The starting design was an 82-residue minibinder directed at an rRNA maturation factor from the Microgenomates group.

Target: MINISSKYKNIIEKTVREHGIKGDYEINVFLATVSEIKDLHHKYMASQGYEDEYHDVLSFPLDREVGPDGITRLGDIVICDQEKDIESLAEHGCLHLLGIHHE

Starting design: MSKRLKRIEFGIALRMLLSEKHRRIKEETKEKVKEYGIAKSDEEAIAKITSELMKELEKEVKKILKKNKEIVDSIKEEEKNN

Predicted complex (target, then binder):
């Protein structure tokens, strides 16, 4: 099950399949304001030693294993609604959910 | 925190909880397979144990959704409009 607007579905699907996910998967993509992203980051990420600063995309990865119901739940992506290239941010968030590092 | 942010946060938190519960079900299934002397190749018997544990989780999830009906209803309406 994919909980993604049709605008970003293609880039997410391509990214997921290119990196070895074959069966049913779940990724949720949300848009949020700058203030909302700061609140989420502060609550869930800053407590692990990260600085309280603006982030254009947040990712909440899960374990990437196939669940007992047959669905691979990869996690959630939250993107700032003020960013110009939201599609590129969705791709980067998806790579993070897949455990892929860039350079 | 806005009503929209509360909906997003509820979904994230629930999915993280489910991920942990799914992991625990896999572990408990292995423990029961060992306890009952079930062969690791007996896929039908193992799936039955997993299915029973999944039914217990489903009841817990329904209880959580019922307690949070207003948020759940607003999430369903937002998904319908996407």
């Amino acid at each position: 099950m994919i909980n993604i607007s049709s605008k970003y579905k293609n880039i997410i699907e391509k990214t997921v399949r290119e990196h070895g996910i074959k069966g049913d998967y779940e990724i949720n993509v949300f848009l949020a304001t700058v203030s909302e992203i700061k609140d989420l980051h502060h609550k869930y990420m800053a407590s692990q030693g990260y600085e309280d600063e603006y982030h254009d995309v947040l990712s909440f990865p899960l374990d990437r294993e196939v669940g007992p119901d047959g669905i691979t739940r990869l996690g959630d992506i939250v993107i700032c609604d003020q960013e110009k290239d939201i599609e590129s941010l969705a791709e980067h968030g998806c790579l993070h959910l897949l455990g892929i590092h860039h350079e | 925190m806005s009503k929209r942010l509360k909906r997003i946060e509820f979904g994230i938190a629930l999915r993280m909880l489910l991920s942990e519960k799914h992991r625990r079900i896999k572990e408990e299934t292995k423990e029961k397979v060992k306890e009952y002397g079930i062969a690791k190749s007996d896929e039908e018997a193992i799936a039955k144990i997993t299915s029973e544990l999944m039914k217990e989780l489903e009841k817990e999830v329904k209880k959580i959704l019922k307690k949070n009906k207003e948020i759940v209803d607003s999430i369903k309406e937002e998904e319908k409009n996407n």

The binder's first helix made most of the contacts. It ran from a target helix bearing Glu36, Leu40 and Tyr44, across strands carrying Phe30, Phe60 and Asp76, to a loop around Pro68, which the binder's second helix also touched. All structures and outcomes were computed, with nothing measured in a laboratory. Each mutant was made from the working design, the best variant up to that point.

## I12V and R15A

In summary, I12V with R15A was a large predicted setback. In the binder's first helix, Ile12 had rested against target Phe60 and Asp76, while Arg15 formed a salt bridge to that aspartate. Shortening both probably sacrificed packing and charge pairing together, and no reliable bound structure emerged.

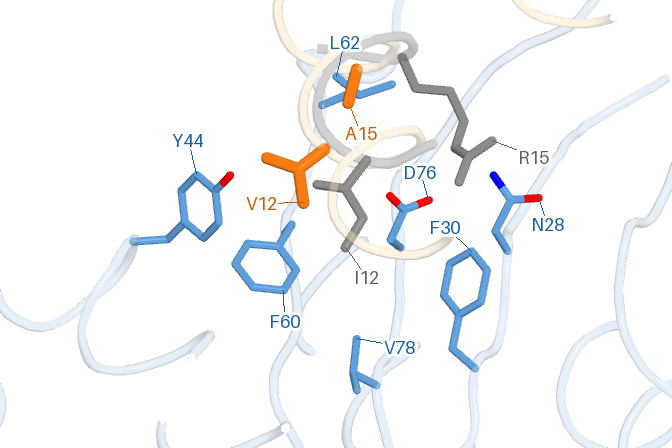
I12V and R15A, with old side chains gray, new ones orange, and target residues including Asn28, Phe60 and Asp76 blue. Throughout, dashed lines are the polar contacts of just the one model drawn; some don't hold up in repeat predictions, and the text doesn't count them.

## L5D and I12L

L5D and I12L were predicted to render the binder far less potent, with no dependable placement. Binder Leu5 had lain against target Glu36 and Leu40, where aspartate might face charge repulsion. Leucine at position 12 kept the hydrophobicity but changed the branching.

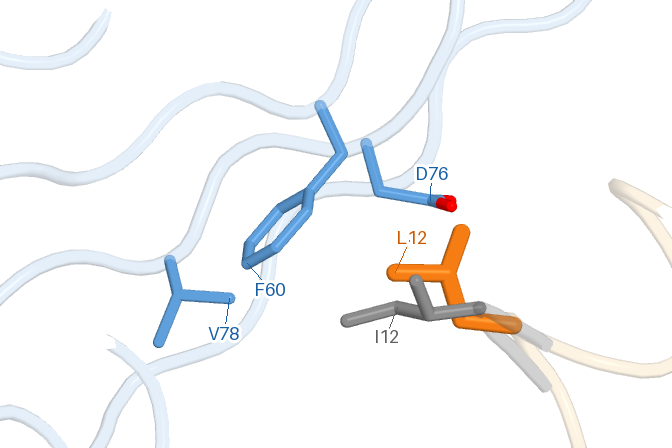
I12L laid onto the earlier pose, beside target Phe60, Asp76 and Val78.

## R15N and M54Y

R15N with M54Y made modelled binding weaker. Neutral asparagine could not preserve the salt bridge to target Asp76, and in the second helix a rigid ring replaced the flexible methionine against target Pro68. The new contacts could not be established.

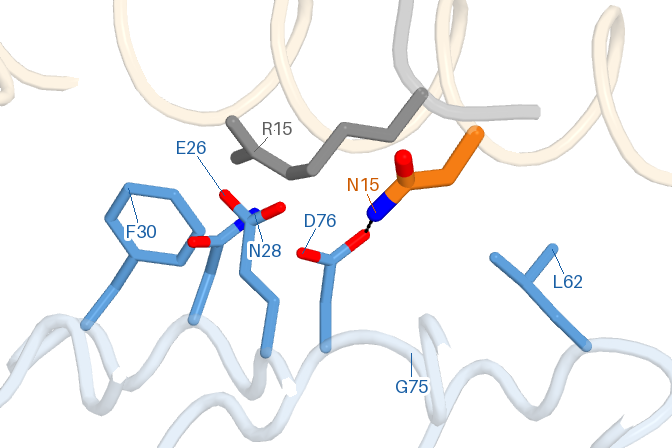
R15N near target Glu26, Asn28 and Asp76.

## I12A and T50F

Had I12A and T50F been adopted, the expected hold on the target would have been much weaker. Alanine removed most of the side chain covering target Phe60, while phenylalanine added bulk where threonine had met target Pro68. The pose was uncertain, but a gap and crowding were both plausible.

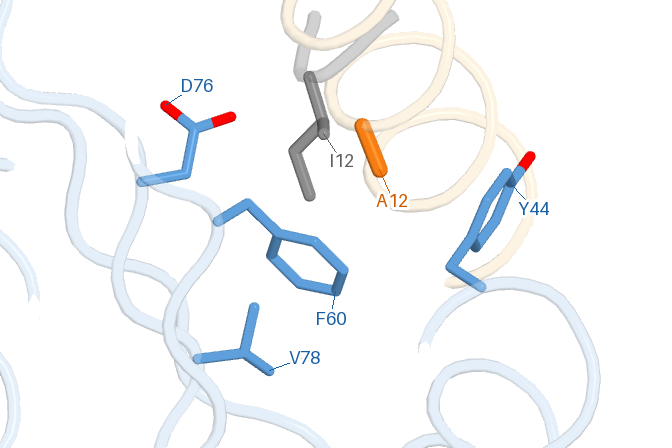
I12A facing target Tyr44, Phe60 and Asp76.

## L5K and K26T

Basically, L5K and K26T pushed predicted binding sharply downward, leaving no trustworthy pose. The first put a charge where leucine had covered target Leu40. The second removed a lysine that had paired with target Glu65 and hydrogen-bonded to the backbone of target Val66.

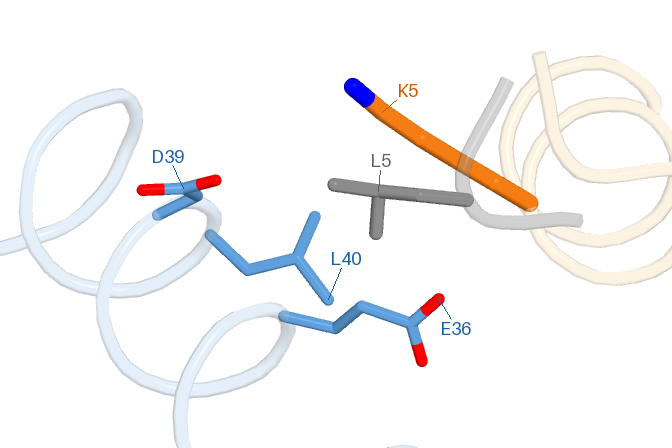
L5K laid onto the earlier pose, near target Glu36, Asp39 and Leu40.

## L5R and I12N

With L5R and I12N in place, computed binding was far weaker than for the working design. Two hydrophobic residues that had met target Leu40 and Phe60 became polar, probably making them costlier to bury. No clear binding mode remained.

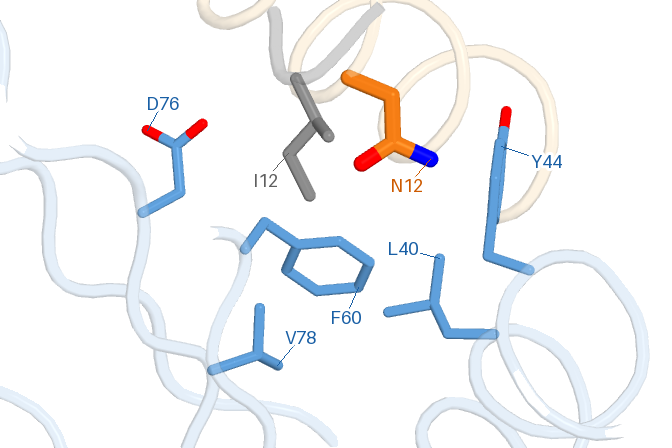
I12N laid onto the earlier pose, among target Leu40, Tyr44 and Phe60.

## I12Q and I25Y

I12Q with I25Y amounted to a major predicted setback. One isoleucine gave way to an amide beside target Phe60, the other to a larger ring beside target Pro68. Either could have spoiled the fit, which could not be modelled reliably.

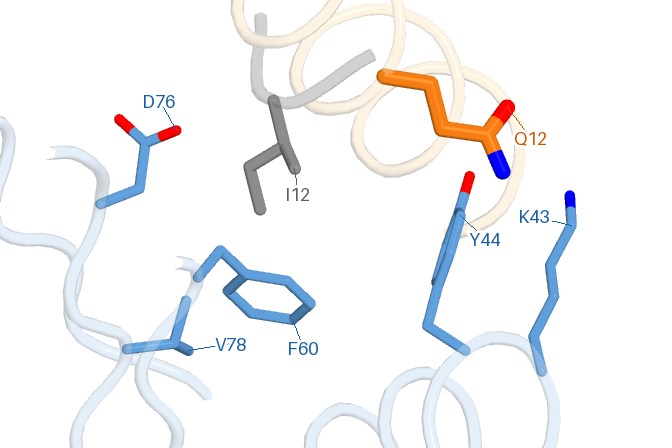
I12Q laid onto the earlier pose, near target Tyr44, Phe60 and Asp76.

## I12K and H22M

I12K and H22M left the binder far less potent in prediction, and its position unresolved. Lysine might have paired with target Asp76, but also brought charge to the ring of target Phe60. Methionine replaced a histidine that had leaned on target Pro68.

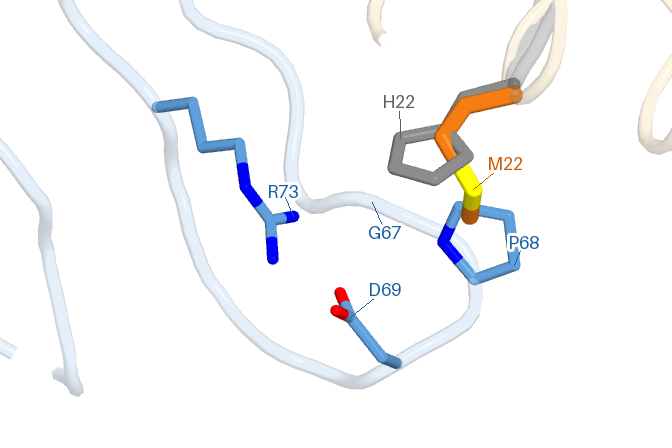
H22M laid onto the earlier pose, beside target Pro68 and Arg73.

## E9I and R23K

E9I with R23K made predicted binding stronger. Binder Glu9 had formed a salt bridge to target Lys43 and a hydrogen bond to target Tyr44. Isoleucine gave up both and nestled against target Leu40 and Lys43, perhaps because this patch rewarded nonpolar cover more than polar bonds.

Farther along the first helix, Lys23 formed a salt bridge to target Asp63, where arginine had made no lasting contact. Binder His22 also gained contact with target Arg73, and binder Met54 with target Asp69. Neither mutation could be credited alone, and both entered the working design.

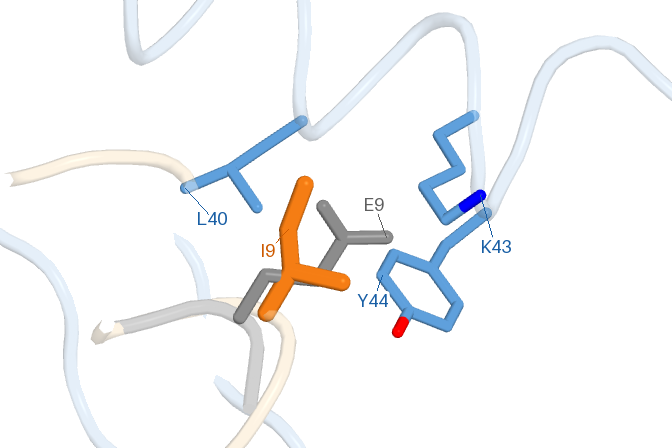
E9I beside target Leu40, Lys43 and Tyr44.

## R4F and L5F

Had R4F and L5F been kept, the modelled grip on the target would have been far looser. Binder Arg4 had paired with target Glu36 and Asp81 and hydrogen-bonded to the backbone of target Leu31, roles a phenyl ring could not fill. The second ring may have overfilled the leucine site at target Leu40, though no reliable structure showed this.

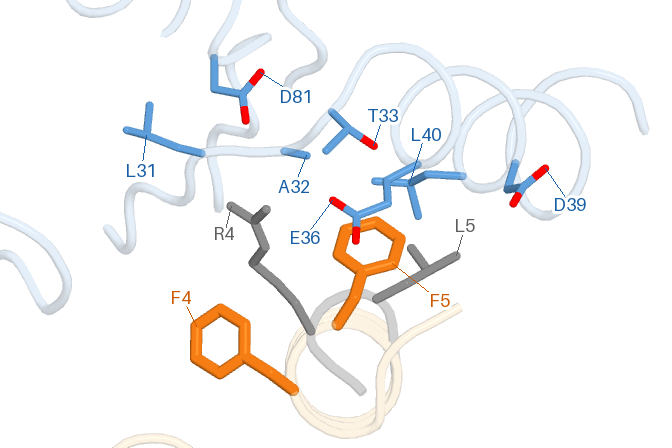
R4F and L5F near target Leu31, Glu36, Leu40 and Asp81.

## R15I and K23N

In essence, R15I and K23N drove computed binding steeply downward, and the binder found no convincing placement. Losing the positive partners of target Asp76 and Asp63 likely reduced its attraction to this acidic surface.

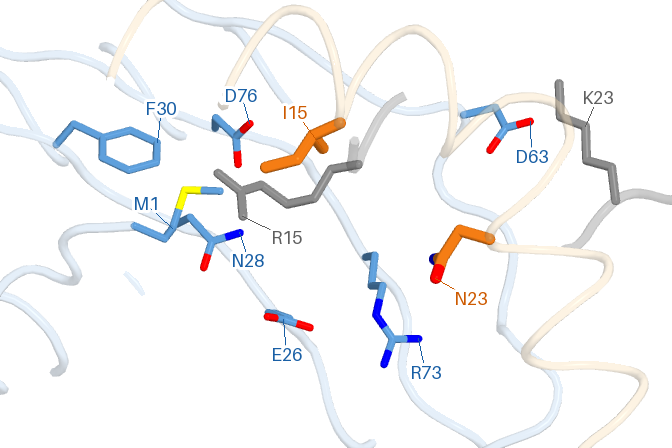
R15I and K23N with target Asn28, Asp63 and Asp76.

## I12N and R15I

With I12N and R15I in place, predicted binding fell far below that of the working design. The chemistry was reversed, becoming polar by target Phe60 and nonpolar by target Asp76. This apparent mismatch left no credible pose.

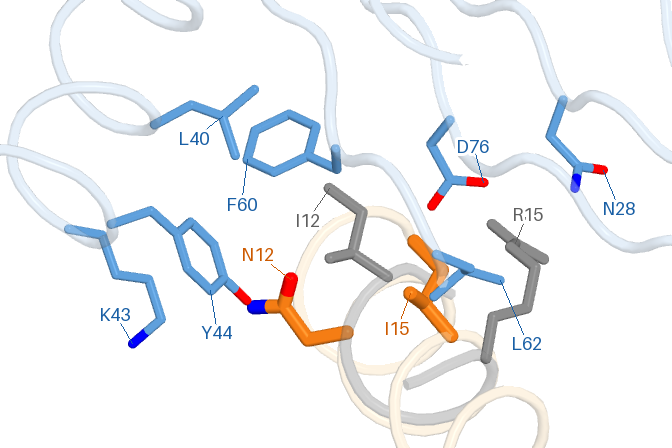
I12N and R15I laid onto the earlier pose, near target Asn28, Phe60 and Asp76.

## I9W and T50L

The predicted result of I9W with T50L was a setback. Tryptophan kept isoleucine's contacts with target Leu40 and Lys43 and also reached target Tyr44 and Phe60, but the binder shifted. Its positions 50 and 22 lost target Pro68, its Ile8 lost target Leu40, and its Arg15 lost target Asn28. New contacts, including a salt bridge to target Glu65, apparently did not compensate.

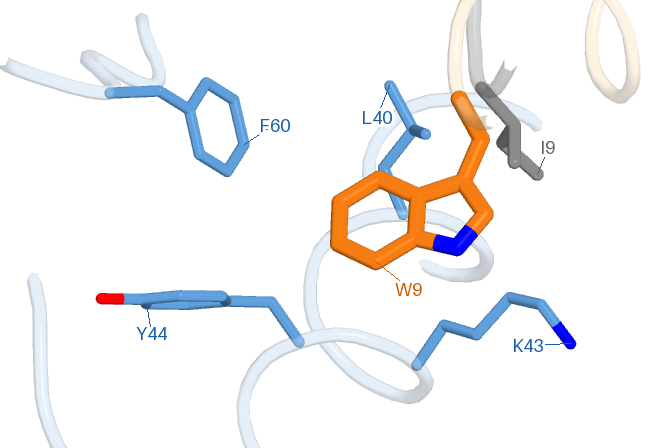
I9W among target Leu40, Lys43, Tyr44 and Phe60.

## L5I and R15E

L5I and R15E were expected to render the binder much less potent. Isoleucine altered the shape presented to target Leu40, and glutamate probably turned attraction to target Asp76 into repulsion. The bound arrangement remained undefined.

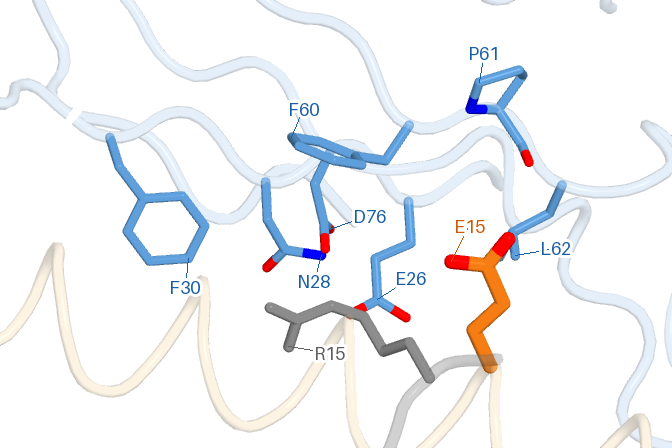
R15E laid onto the earlier pose, near target Glu26, Asn28 and Asp76.

## A13S and M16Q

A13S with M16Q made predicted binding far stronger. Midway along the first helix, Ala13 had only grazed target Tyr44, whereas serine hydrogen-bonded to it. Binder Met16 had rested on target Phe60, whereas glutamine merely brushed target Tyr44 and Leu62.

A small polar partner for the tyrosine may have helped, but the mutations were not tested separately. The contacts did not fully explain so large a gain, since binder Lys23 lost its salt bridge and binder Arg4 its backbone hydrogen bond. Both mutations were carried forward.

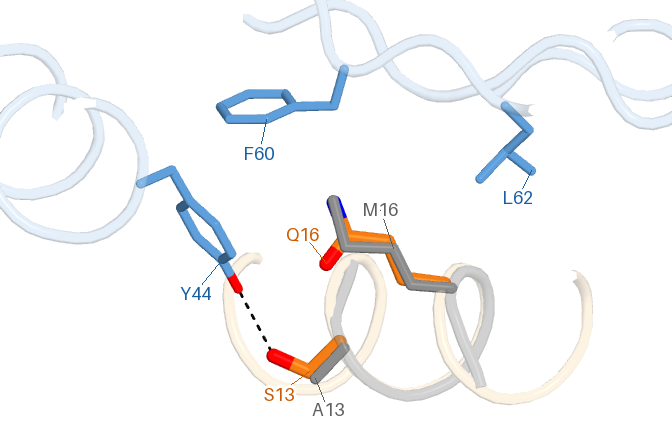
A13S and M16Q beside target Tyr44, Phe60 and Leu62.

## R15T and S19N

Had R15T and S19N been adopted, the predicted hold would have weakened. Threonine hydrogen-bonded to target Asn28 and Asp76, and asparagine kept serine's contact with target Leu62. Neutral hydrogen bonds may have been a poor substitute for arginine's salt bridge, even though binder Lys23 paired again with target Asp63.

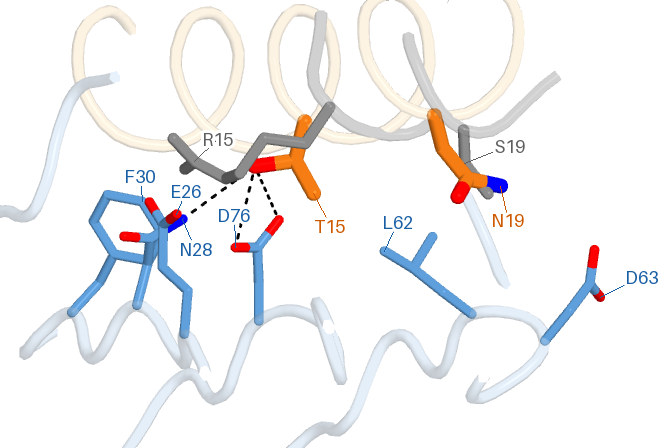
R15T and S19N near target Asn28, Leu62 and Asp76.

## F10L and S19Y

Overall, F10L and S19Y pushed modelled binding far downward. Binder position 10 had no consistent target contact before or after. Tyrosine kept serine's contact with target Leu62 and added a hydrogen bond to target Asp63, while binder Lys26 paired with target Glu65. Binder Ile9 lost target Leu40, but the contacts did not readily explain a decline this large.

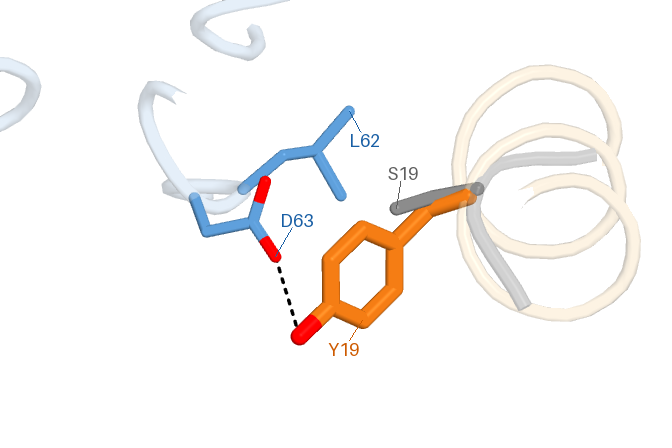
S19Y beside target Leu62 and Asp63.

## What the target favored

The best design carried E9I, A13S, M16Q and R23K, and was predicted to bind far better than the start.

Final design: MSKRLKRIIFGISLRQLLSEKHKRIKEETKEKVKEYGIAKSDEEAIAKITSELMKELEKEVKKILKKNKEIVDSIKEEEKNN

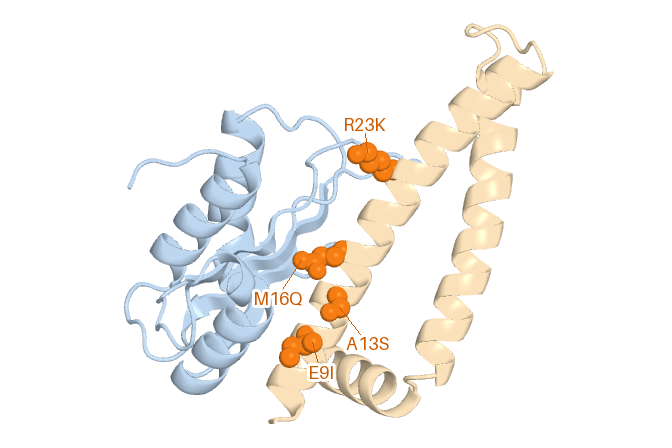
The final complex, with the target pale blue, the binder pale orange and the side chains changed from the start as orange spheres.

The predictions favored a hydrophobic stripe of binder Leu5, Ile8, Ile9 and Ile12 over target Phe30, Leu40 and Phe60. Positive charges flanked it, with binder Arg4 meeting target Glu36 and Asp81, and binder Arg15 meeting target Asp76. A small hydrogen-bonding serine at position 13, facing target Tyr44, was favored together with glutamine at 16. At the far end, binder His22, Ile25, Lys26, Thr50 and Met54 surrounded target Pro68.

The predictions argued against making the stripe polar, removing those arginines, or adding bulky rings at the interface. Every mutant that altered binder Leu5, Ile12 or Arg15 fared worse, even with conservative replacements, although paired mutations left each residue's share uncertain. Additional contacts alone did not ensure better predicted binding.